Engineer: The target is a methyltransferase family protein from Wenjunlia tyrosinilytica: MKPDAVTTAGDAKGQTATSFAPEASDADPPSPNAIFELTSAYRASRVLTAAVELDLFGMLAAGPAGEERIREELGLHPRGAGDFLDALVVLGLLERADGEYRNSPLSARYLDRGQPTYLGGCAELSASTVFPAWARLTTALRTGEPQVEPPSDDTRGRIRQEDPDRFRRFLSSMDAVNGRLAEELARCVDWSRYG

The starting binder is a nanobody: DVQLVESGGGLVQPGGSLRLSCAASGDFSLILATGWYRQAPGKQRELVATIRLIGGKDYADSVKGRFTISRDNAKNTVYLQMNSLRPEDTAVYYCNAIVLGDFPSLKEYWGQGTLVTVSS

Here is the predicted structure of the unmutated complex.
Amino acid sequence: MKPDAVTTAGDAKGQTATSFAPEASDADPPSPNAIFELTSAYRASRVLTAAVELDLFGMLAAGPAGEERIREELGLHPRGAGDFLDALVVLGLLERADGEYRNSPLSARYLDRGQPTYLGGCAELSASTVFPAWARLTTALRTGEPQVEPPSDDTRGRIRQEDPDRFRRFLSSMDAVNGRLAEELARCVDWSRYG
Amino acid sequence: DVQLVESGGGLVQPGGSLRLSCAASGDFSLILATGWYRQAPGKQRELVATIRLIGGKDYADSVKGRFTISRDNAKNTVYLQMNSLRPEDTAVYYCNAIVLGDFPSLKEYWGQGTLVTVSS
Repeated sequence: MKPDAVTTAGDAKGQTATSFAPEASDADPPSPNAIFELTSAYRASRVLTAAVELDLFGMLAAGPAGEERIREELGLHPRGAGDFLDALVVLGLLERADGEYRNSPLSARYLDRGQPTYLGGCAELSASTVFPAWARLTTALRTGEPQVEPPSDDTRGRIRQEDPDRFRRFLSSMDAVNGRLAEELARCVDWSRYG
Repeated sequence: DVQLVESGGGLVQPGGSLRLSCAASGDFSLILATGWYRQAPGKQRELVATIRLIGGKDYADSVKGRFTISRDNAKNTVYLQMNSLRPEDTAVYYCNAIVLGDFPSLKEYWGQGTLVTVSS
């Protein structure tokens, strides 16, 4: 027995390829695609957070670079590096022209550590702390124990001691986020009516 | 592997409209972008429109304002609404998907193409 809807999907019609043709609209089985998307959605986040961990966007702030120079500067193995960089292009986080990569406007503004608008400190924490804890979610649900250590004075003290520059960037990213929320609120409210 | 099934092509008068559909199926990982390309006889394949995972859309200058790309996430189907069609829009239209697989593998998939003919 061959339960194989795939053999009929993308092919030109053949006399033997009728074994799972959809009926009229209301009889069609639901597509599994949402499950596939959810199962793999973390991959885009990991690509972004790896690039932030590597300080790729800071390196490219000095100007465009080809894959070989990026690998040398960041210590990347040749296996997979090109696909990683091209995934960032497809996500809209890098641009590619003439064999060179550069920051997109989005990344130049928010993911370059040299910018006051830097938001990547939260991505740095996510990669180092939050993702490993989320990998234990099933255990946490079964035991009632936290899967993620919440930000606390102990957690912040340990991070501060281990990498003070990363801790500083995390605090700066939170300030930038809070400033944007205040600006959005100010634009949405007619303050003259309260004055 | 991912399979892309296109539909919606056909013959239409100038000024008319068509909607192309591209349905993705198969055992695949995350689709980072879906797009439409076209190839007129004797010409190179050219990009028409793309839609990215994080919402960005891009259009060729020749179709801006006339064509709209959109995605139905529940059906994992991407649409190209083509309005105000012109004879120069006559081409085979191809759906394309860029897929991020296991550990930075990036793969590109193409549909078989659907013919759009705009003729008075």

Where do they meet?

Analyst: On a mostly helical surface. The nanobody's CDR1 lies along target residues N33 to A44 and reaches A87, V90 and L91, CDR2 meets V90, and CDR3 spans R43 and the stretch from G80 to V90. Numbering is sequential along each chain, without an antibody scheme. All structures and binding effects here are computed predictions, not measurements.

Engineer: Binder L32 rests against target A87, V90 and L91. Should I expect L32K to leave binding intact, or change it?

Analyst: Change it, much for the worse, with no reliable pose predicted. Lysine probably brings an unpartnered charge into a hydrophobic patch.

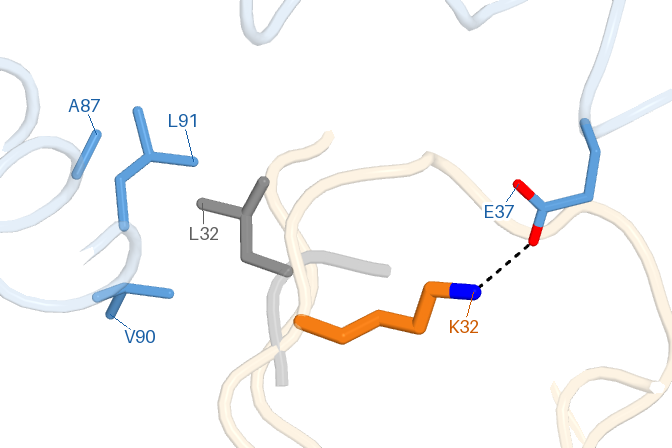
L32K near target A87, V90 and L91, with old side chains gray, new ones orange and target residues blue. Throughout, dashed lines are the polar contacts of just the one model drawn; some don't hold up in repeat predictions, and the text doesn't count them.

Engineer: Binder S29 hydrogen-bonds to target R43, and P104 contacts target G80. Is S29G with P104V a gain or a loss?

Analyst: Seemingly a wash in predicted binding. G29 only grazes target S40 and R43, and binder G101 loses its bond to R43, while V104 meets target F84. Those changes may offset each other, and the starting sequence remains the working design.

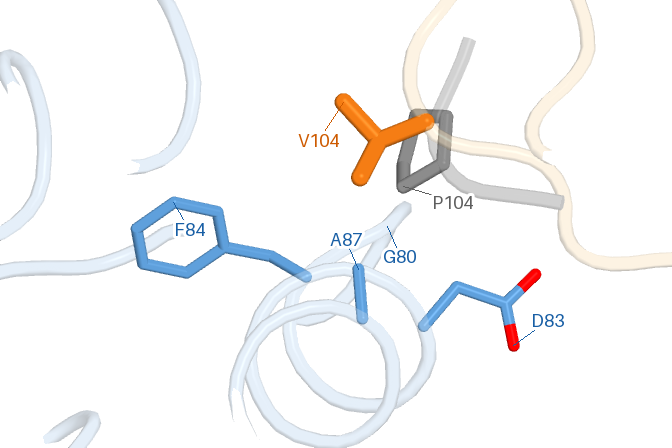
P104V near target G80, D83 and F84.

Engineer: In CDR3, D102 brushes target R43, F103 has no steady contact, and L106 lies on target D83, D86 and A87, its backbone bonded to D83. How would D102Y, F103S and L106R change the interaction?

Analyst: They would weaken it sharply, by prediction, and no dependable pose emerges. Losing leucine's packing or the acid near R43 could matter, but the effects can't be separated.

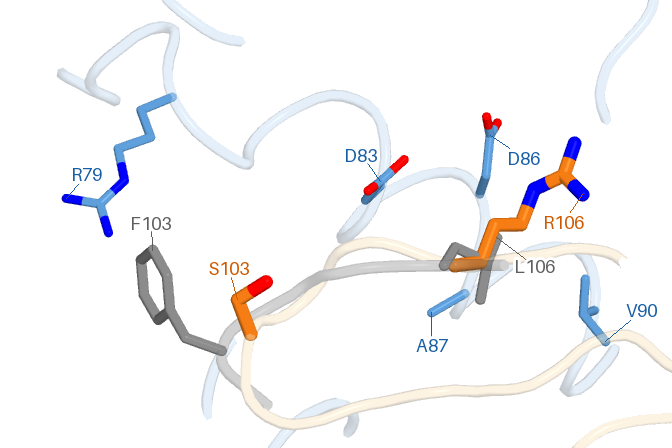
L106R and F103S, overlaid on the earlier pose, near target D83, D86 and A87.

Engineer: Binder F28 sits against target N33 and F36. Should I expect F28W to change binding?

Analyst: It should leave binding about intact. The pose shifts: W28 lies on target F36 and T39 and bonds to R43 through its backbone, while binder G101 and P104 lose their contacts with target R43 and G80. The larger ring apparently trades contacts without profit.

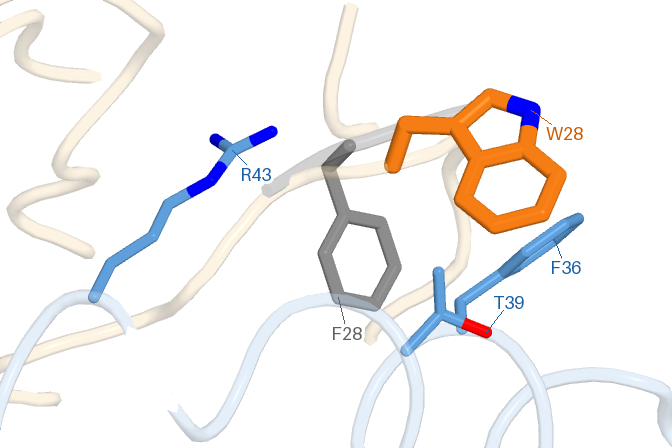
F28W near target F36, T39 and R43, with the old binder overlaid on the new pose.

Engineer: Binder R52 hydrogen-bonds to target V90's backbone, and G101's backbone to target R43. Is R52Y with G101D a gain or a loss?

Analyst: Seemingly a loss, and the modelled pose is uncertain. Tyrosine may not reproduce arginine's bond, or the loop may need glycine's flexibility.

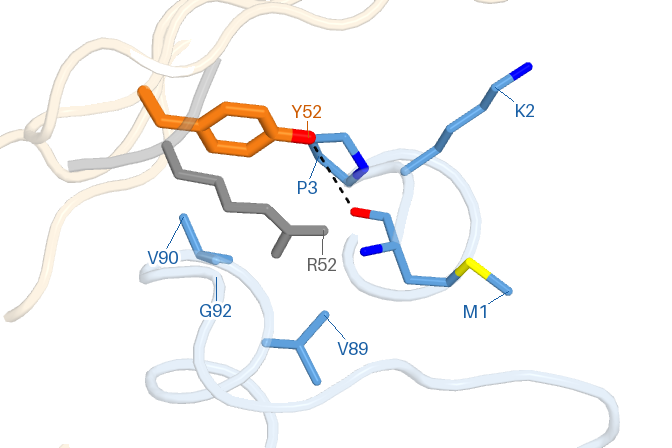
R52Y near target V89, V90 and G92.

Engineer: Binder I54 grazes target L91, and I98 contacts target V90. How would I54L and I98V change the interaction?

Analyst: They likely wouldn't change its predicted strength. L54 settles against L91 and V98 still reaches V90, so similar hydrophobic side chains seem interchangeable here. Neither mutation is kept.

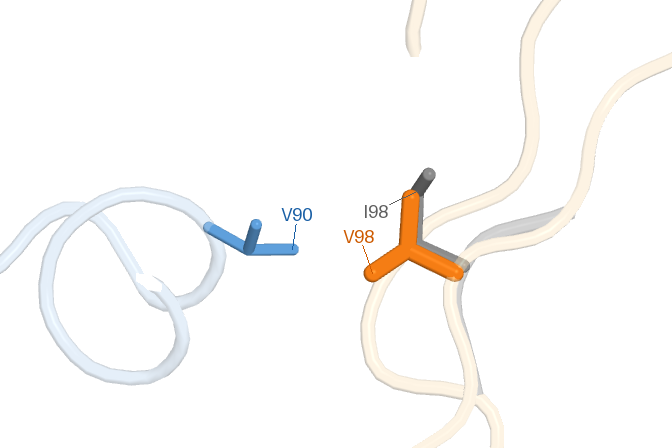
I98V beside target V90.

Engineer: Binder L30 lies against target S40, A41 and A44. Should I expect L30Q to change binding?

Analyst: Yes, for the better, by prediction. Q30 still nestles against A41 and A44 and now hydrogen-bonds to their backbone. Small alanines probably leave the main chain within reach of glutamine's amide. This becomes the working design.

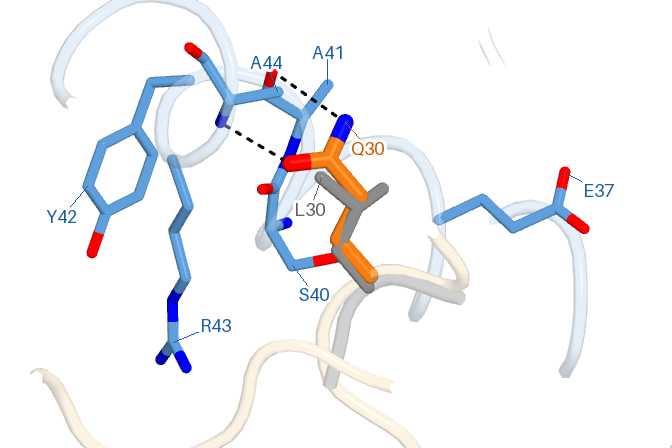
L30Q near target S40, A41 and A44.

Engineer: Binder F28 now touches target N33, and F103 touches target F84. Is F28Y with F103W a gain or a loss?

Analyst: Seemingly neither, as modelled. Y28 only skims target F36 and R43, W103 moves to target R79, and binder D27 gains contact with F36. Binder S29 and R52 lose their bonds to target R43 and V90. The rearrangement apparently evens out, so the working design stands.

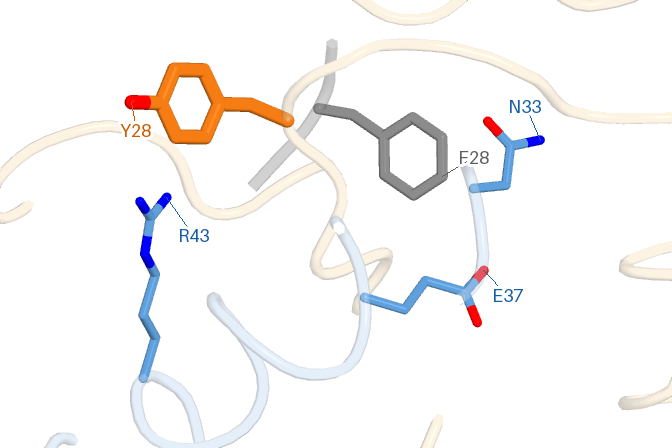
F28Y near target N33, E37 and R43.

Engineer: Binder Q30 bonds to target A41 and A44, F103 meets target F84, and L106 covers target D83, D86 and A87. How would Q30Y, F103H and L106I change the interaction?

Analyst: They are predicted to weaken it greatly, leaving no trustworthy pose. Tyrosine may be too bulky to replace the amide, and isoleucine's earlier branching may fit poorly, but neither is isolated.

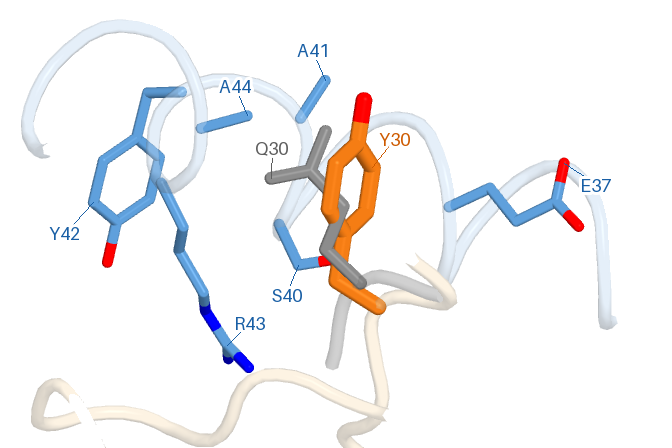
Q30Y near target S40, A41 and A44.

Engineer: Binder F28 touches target N33, Q30 holds those backbone bonds, and S105 brushes target D83. Should I expect F28L, Q30L and S105K to change binding?

Analyst: Yes, for the worse, in the prediction. L28 contacts target N33 and F36, and K105 forms a salt bridge with D83, but L30 merely rests on target S40, A41 and A44. Giving up glutamine's bonds is the likeliest cost, given the earlier L30Q result.

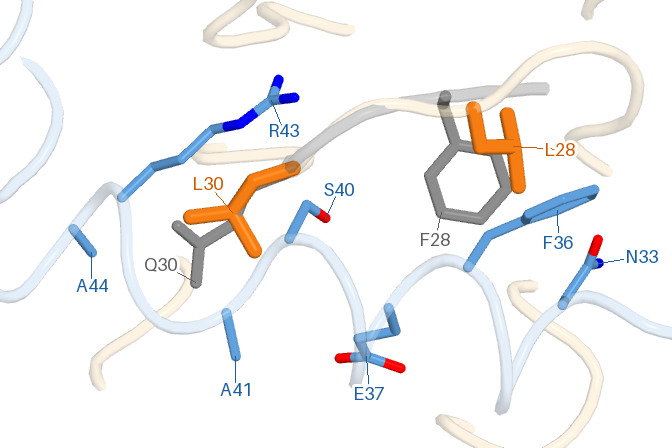
Q30L and F28L near target N33, F36, S40, A41 and A44.

Engineer: Binder F28 contacts target N33, L32 the A87, V90 and L91 patch, and L106 target D83, D86 and A87. Is F28V with L32G and L106G a gain or a loss?

Analyst: Seemingly a large loss, with no settled pose predicted. All three side chains shrink, and the glycines presumably strip away the packing around target A87.

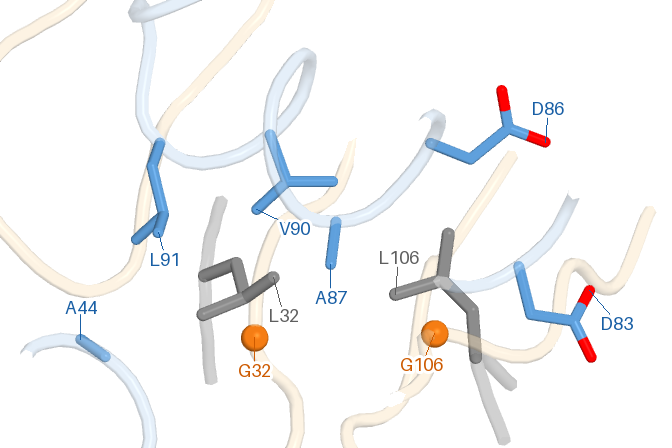
L106G and L32G near target D83, D86, A87, V90 and L91.

Engineer: Binder S29 bonds to target S40 and R43, and Q30 to the backbone of target A41 and A44. How would S29Y and Q30F change the interaction?

Analyst: They would weaken it severely, as computed. Y29 bonds to target N33 instead, F30 lies across target E37, S40, A41 and A44, and binder R52 loses its bond to target V90. A ring at 30 apparently can't make up for the missing hydrogen bonds, though S29Y may share the blame.

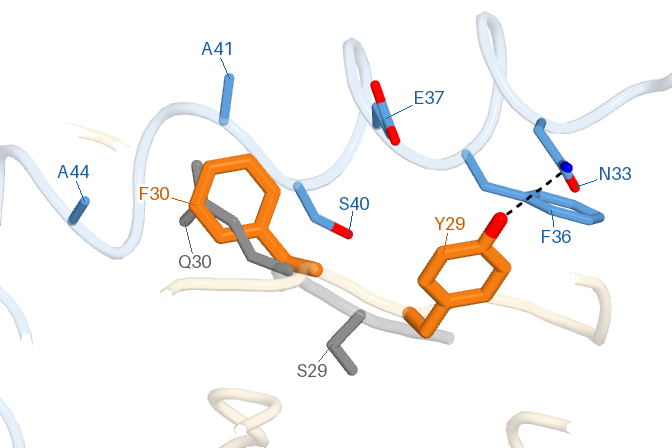
Q30F and S29Y near target N33, E37, S40, A41 and A44, with the old binder overlaid on the new pose.

Engineer: Binder I31 has no steady contact, F103 meets target F84, and S105 grazes target D83. Should I expect I31T, F103S and S105K to change binding?

Analyst: Yes, the predicted change is for the better. T31 and S103 make no lasting contact, and K105 only brushes D83. Binder F28 gains contact with target T39 and a backbone bond to R43, while binder S29, R52 and L106 lose bonds to target R43, V90 and D83. The contacts don't explain the gain. All three mutations enter the working design.

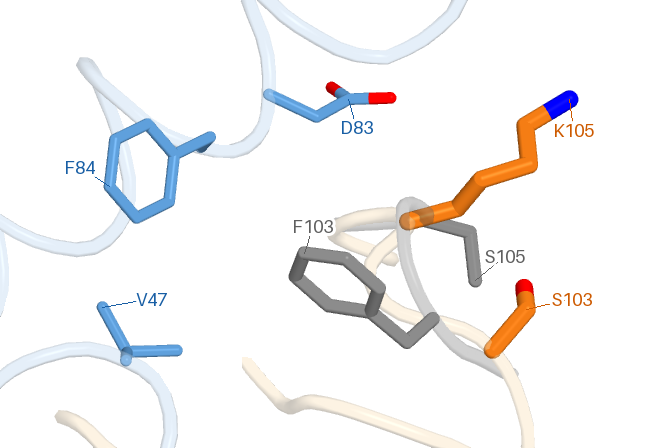
F103S and S105K near target V47, D83 and F84.

Engineer: Binder F28 now lies on target F36 and T39, its backbone bonded to R43, and P104 skims target D83 and F84. Is F28H with P104I a gain or a loss?

Analyst: Seemingly a gain in predicted binding. H28 keeps the same contacts, I104 sits against D83 and F84, and binder R52 and L106 regain their bonds to target V90 and D83. Isoleucine may seat CDR3 better, although histidine could contribute too. Both join the working design.

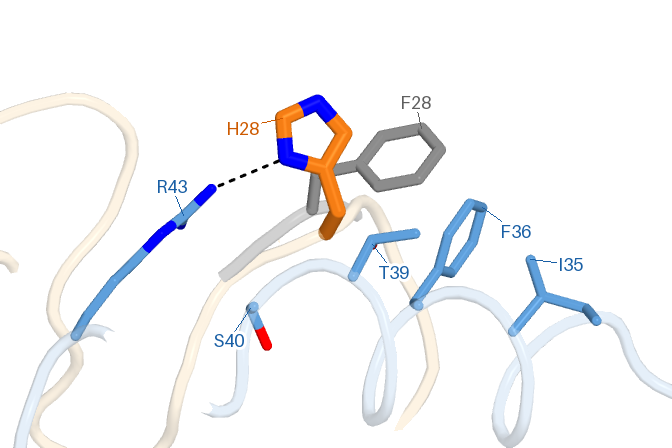
F28H near target F36, T39 and R43.

Engineer: Binder Q30 bonds to the backbone of target A41, R43 and A44, L32 covers target A87, V90 and L91, and D102 forms a salt bridge with R43. How would Q30E, L32D and D102E change the interaction?

Analyst: They would weaken it drastically, by prediction, and no convincing pose remains. Glutamate lacks glutamine's side-chain hydrogen-bond donor, and aspartate puts charge on the hydrophobic patch. Either could be responsible, and D102E can't be judged separately.

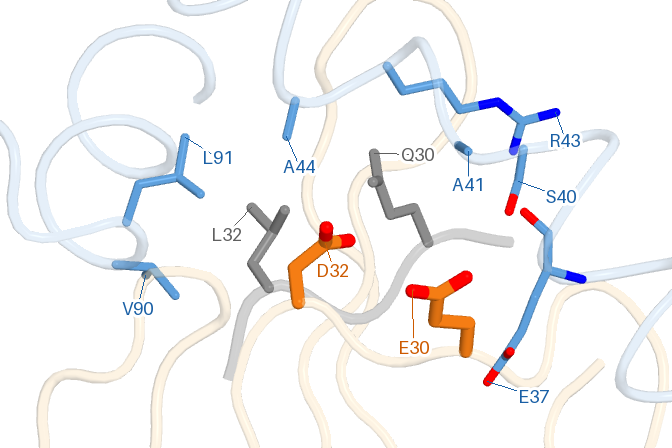
Q30E and L32D, overlaid on the earlier pose, near target A41, A44, V90 and L91.

Engineer: Which design comes out best?

Analyst: The one carrying F28H, L30Q, I31T, F103S, P104I and S105K, predicted to bind far better than the start, with a confidently modelled interface: DVQLVESGGGLVQPGGSLRLSCAASGDHSQTLATGWYRQAPGKQRELVATIRLIGGKDYADSVKGRFTISRDNAKNTVYLQMNSLRPEDTAVYYCNAIVLGDSIKLKEYWGQGTLVTVSS

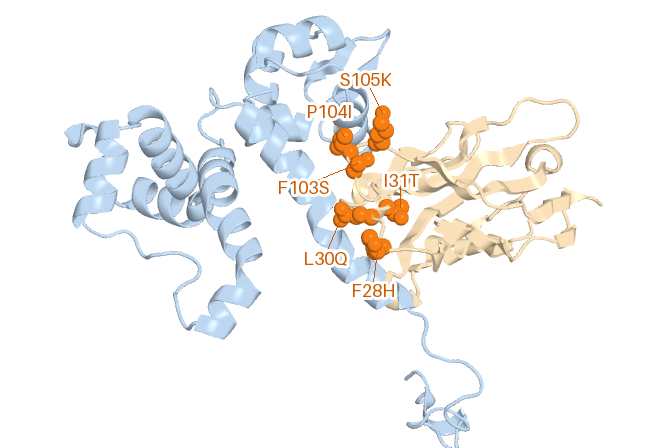
The final complex, with the target pale blue, the binder pale orange and the changed side chains as orange spheres.

Engineer: What does this target want from a binder?

Analyst: The predictions favor glutamine at binder position 30, bonding to the target backbone around A41 and A44. They also favor hydrophobic cover for target A87, V90 and L91 from binder L32, L53, I54, I98 and L106, with R52 bonding to the backbone of target V89 and V90.

Target R43 is a polar hub, met by the backbones of binder residues 28, 100 and 101 and by the acid of D102. Position 28 accepts several rings, and I104 beside target F84 looks useful, though its effect is never isolated.

The predictions argue most clearly against charge at binder position 32. Replacing Q30 with a hydrophobic, aromatic or acidic residue, or changing L106, also accompanies predicted losses, though always alongside other mutations.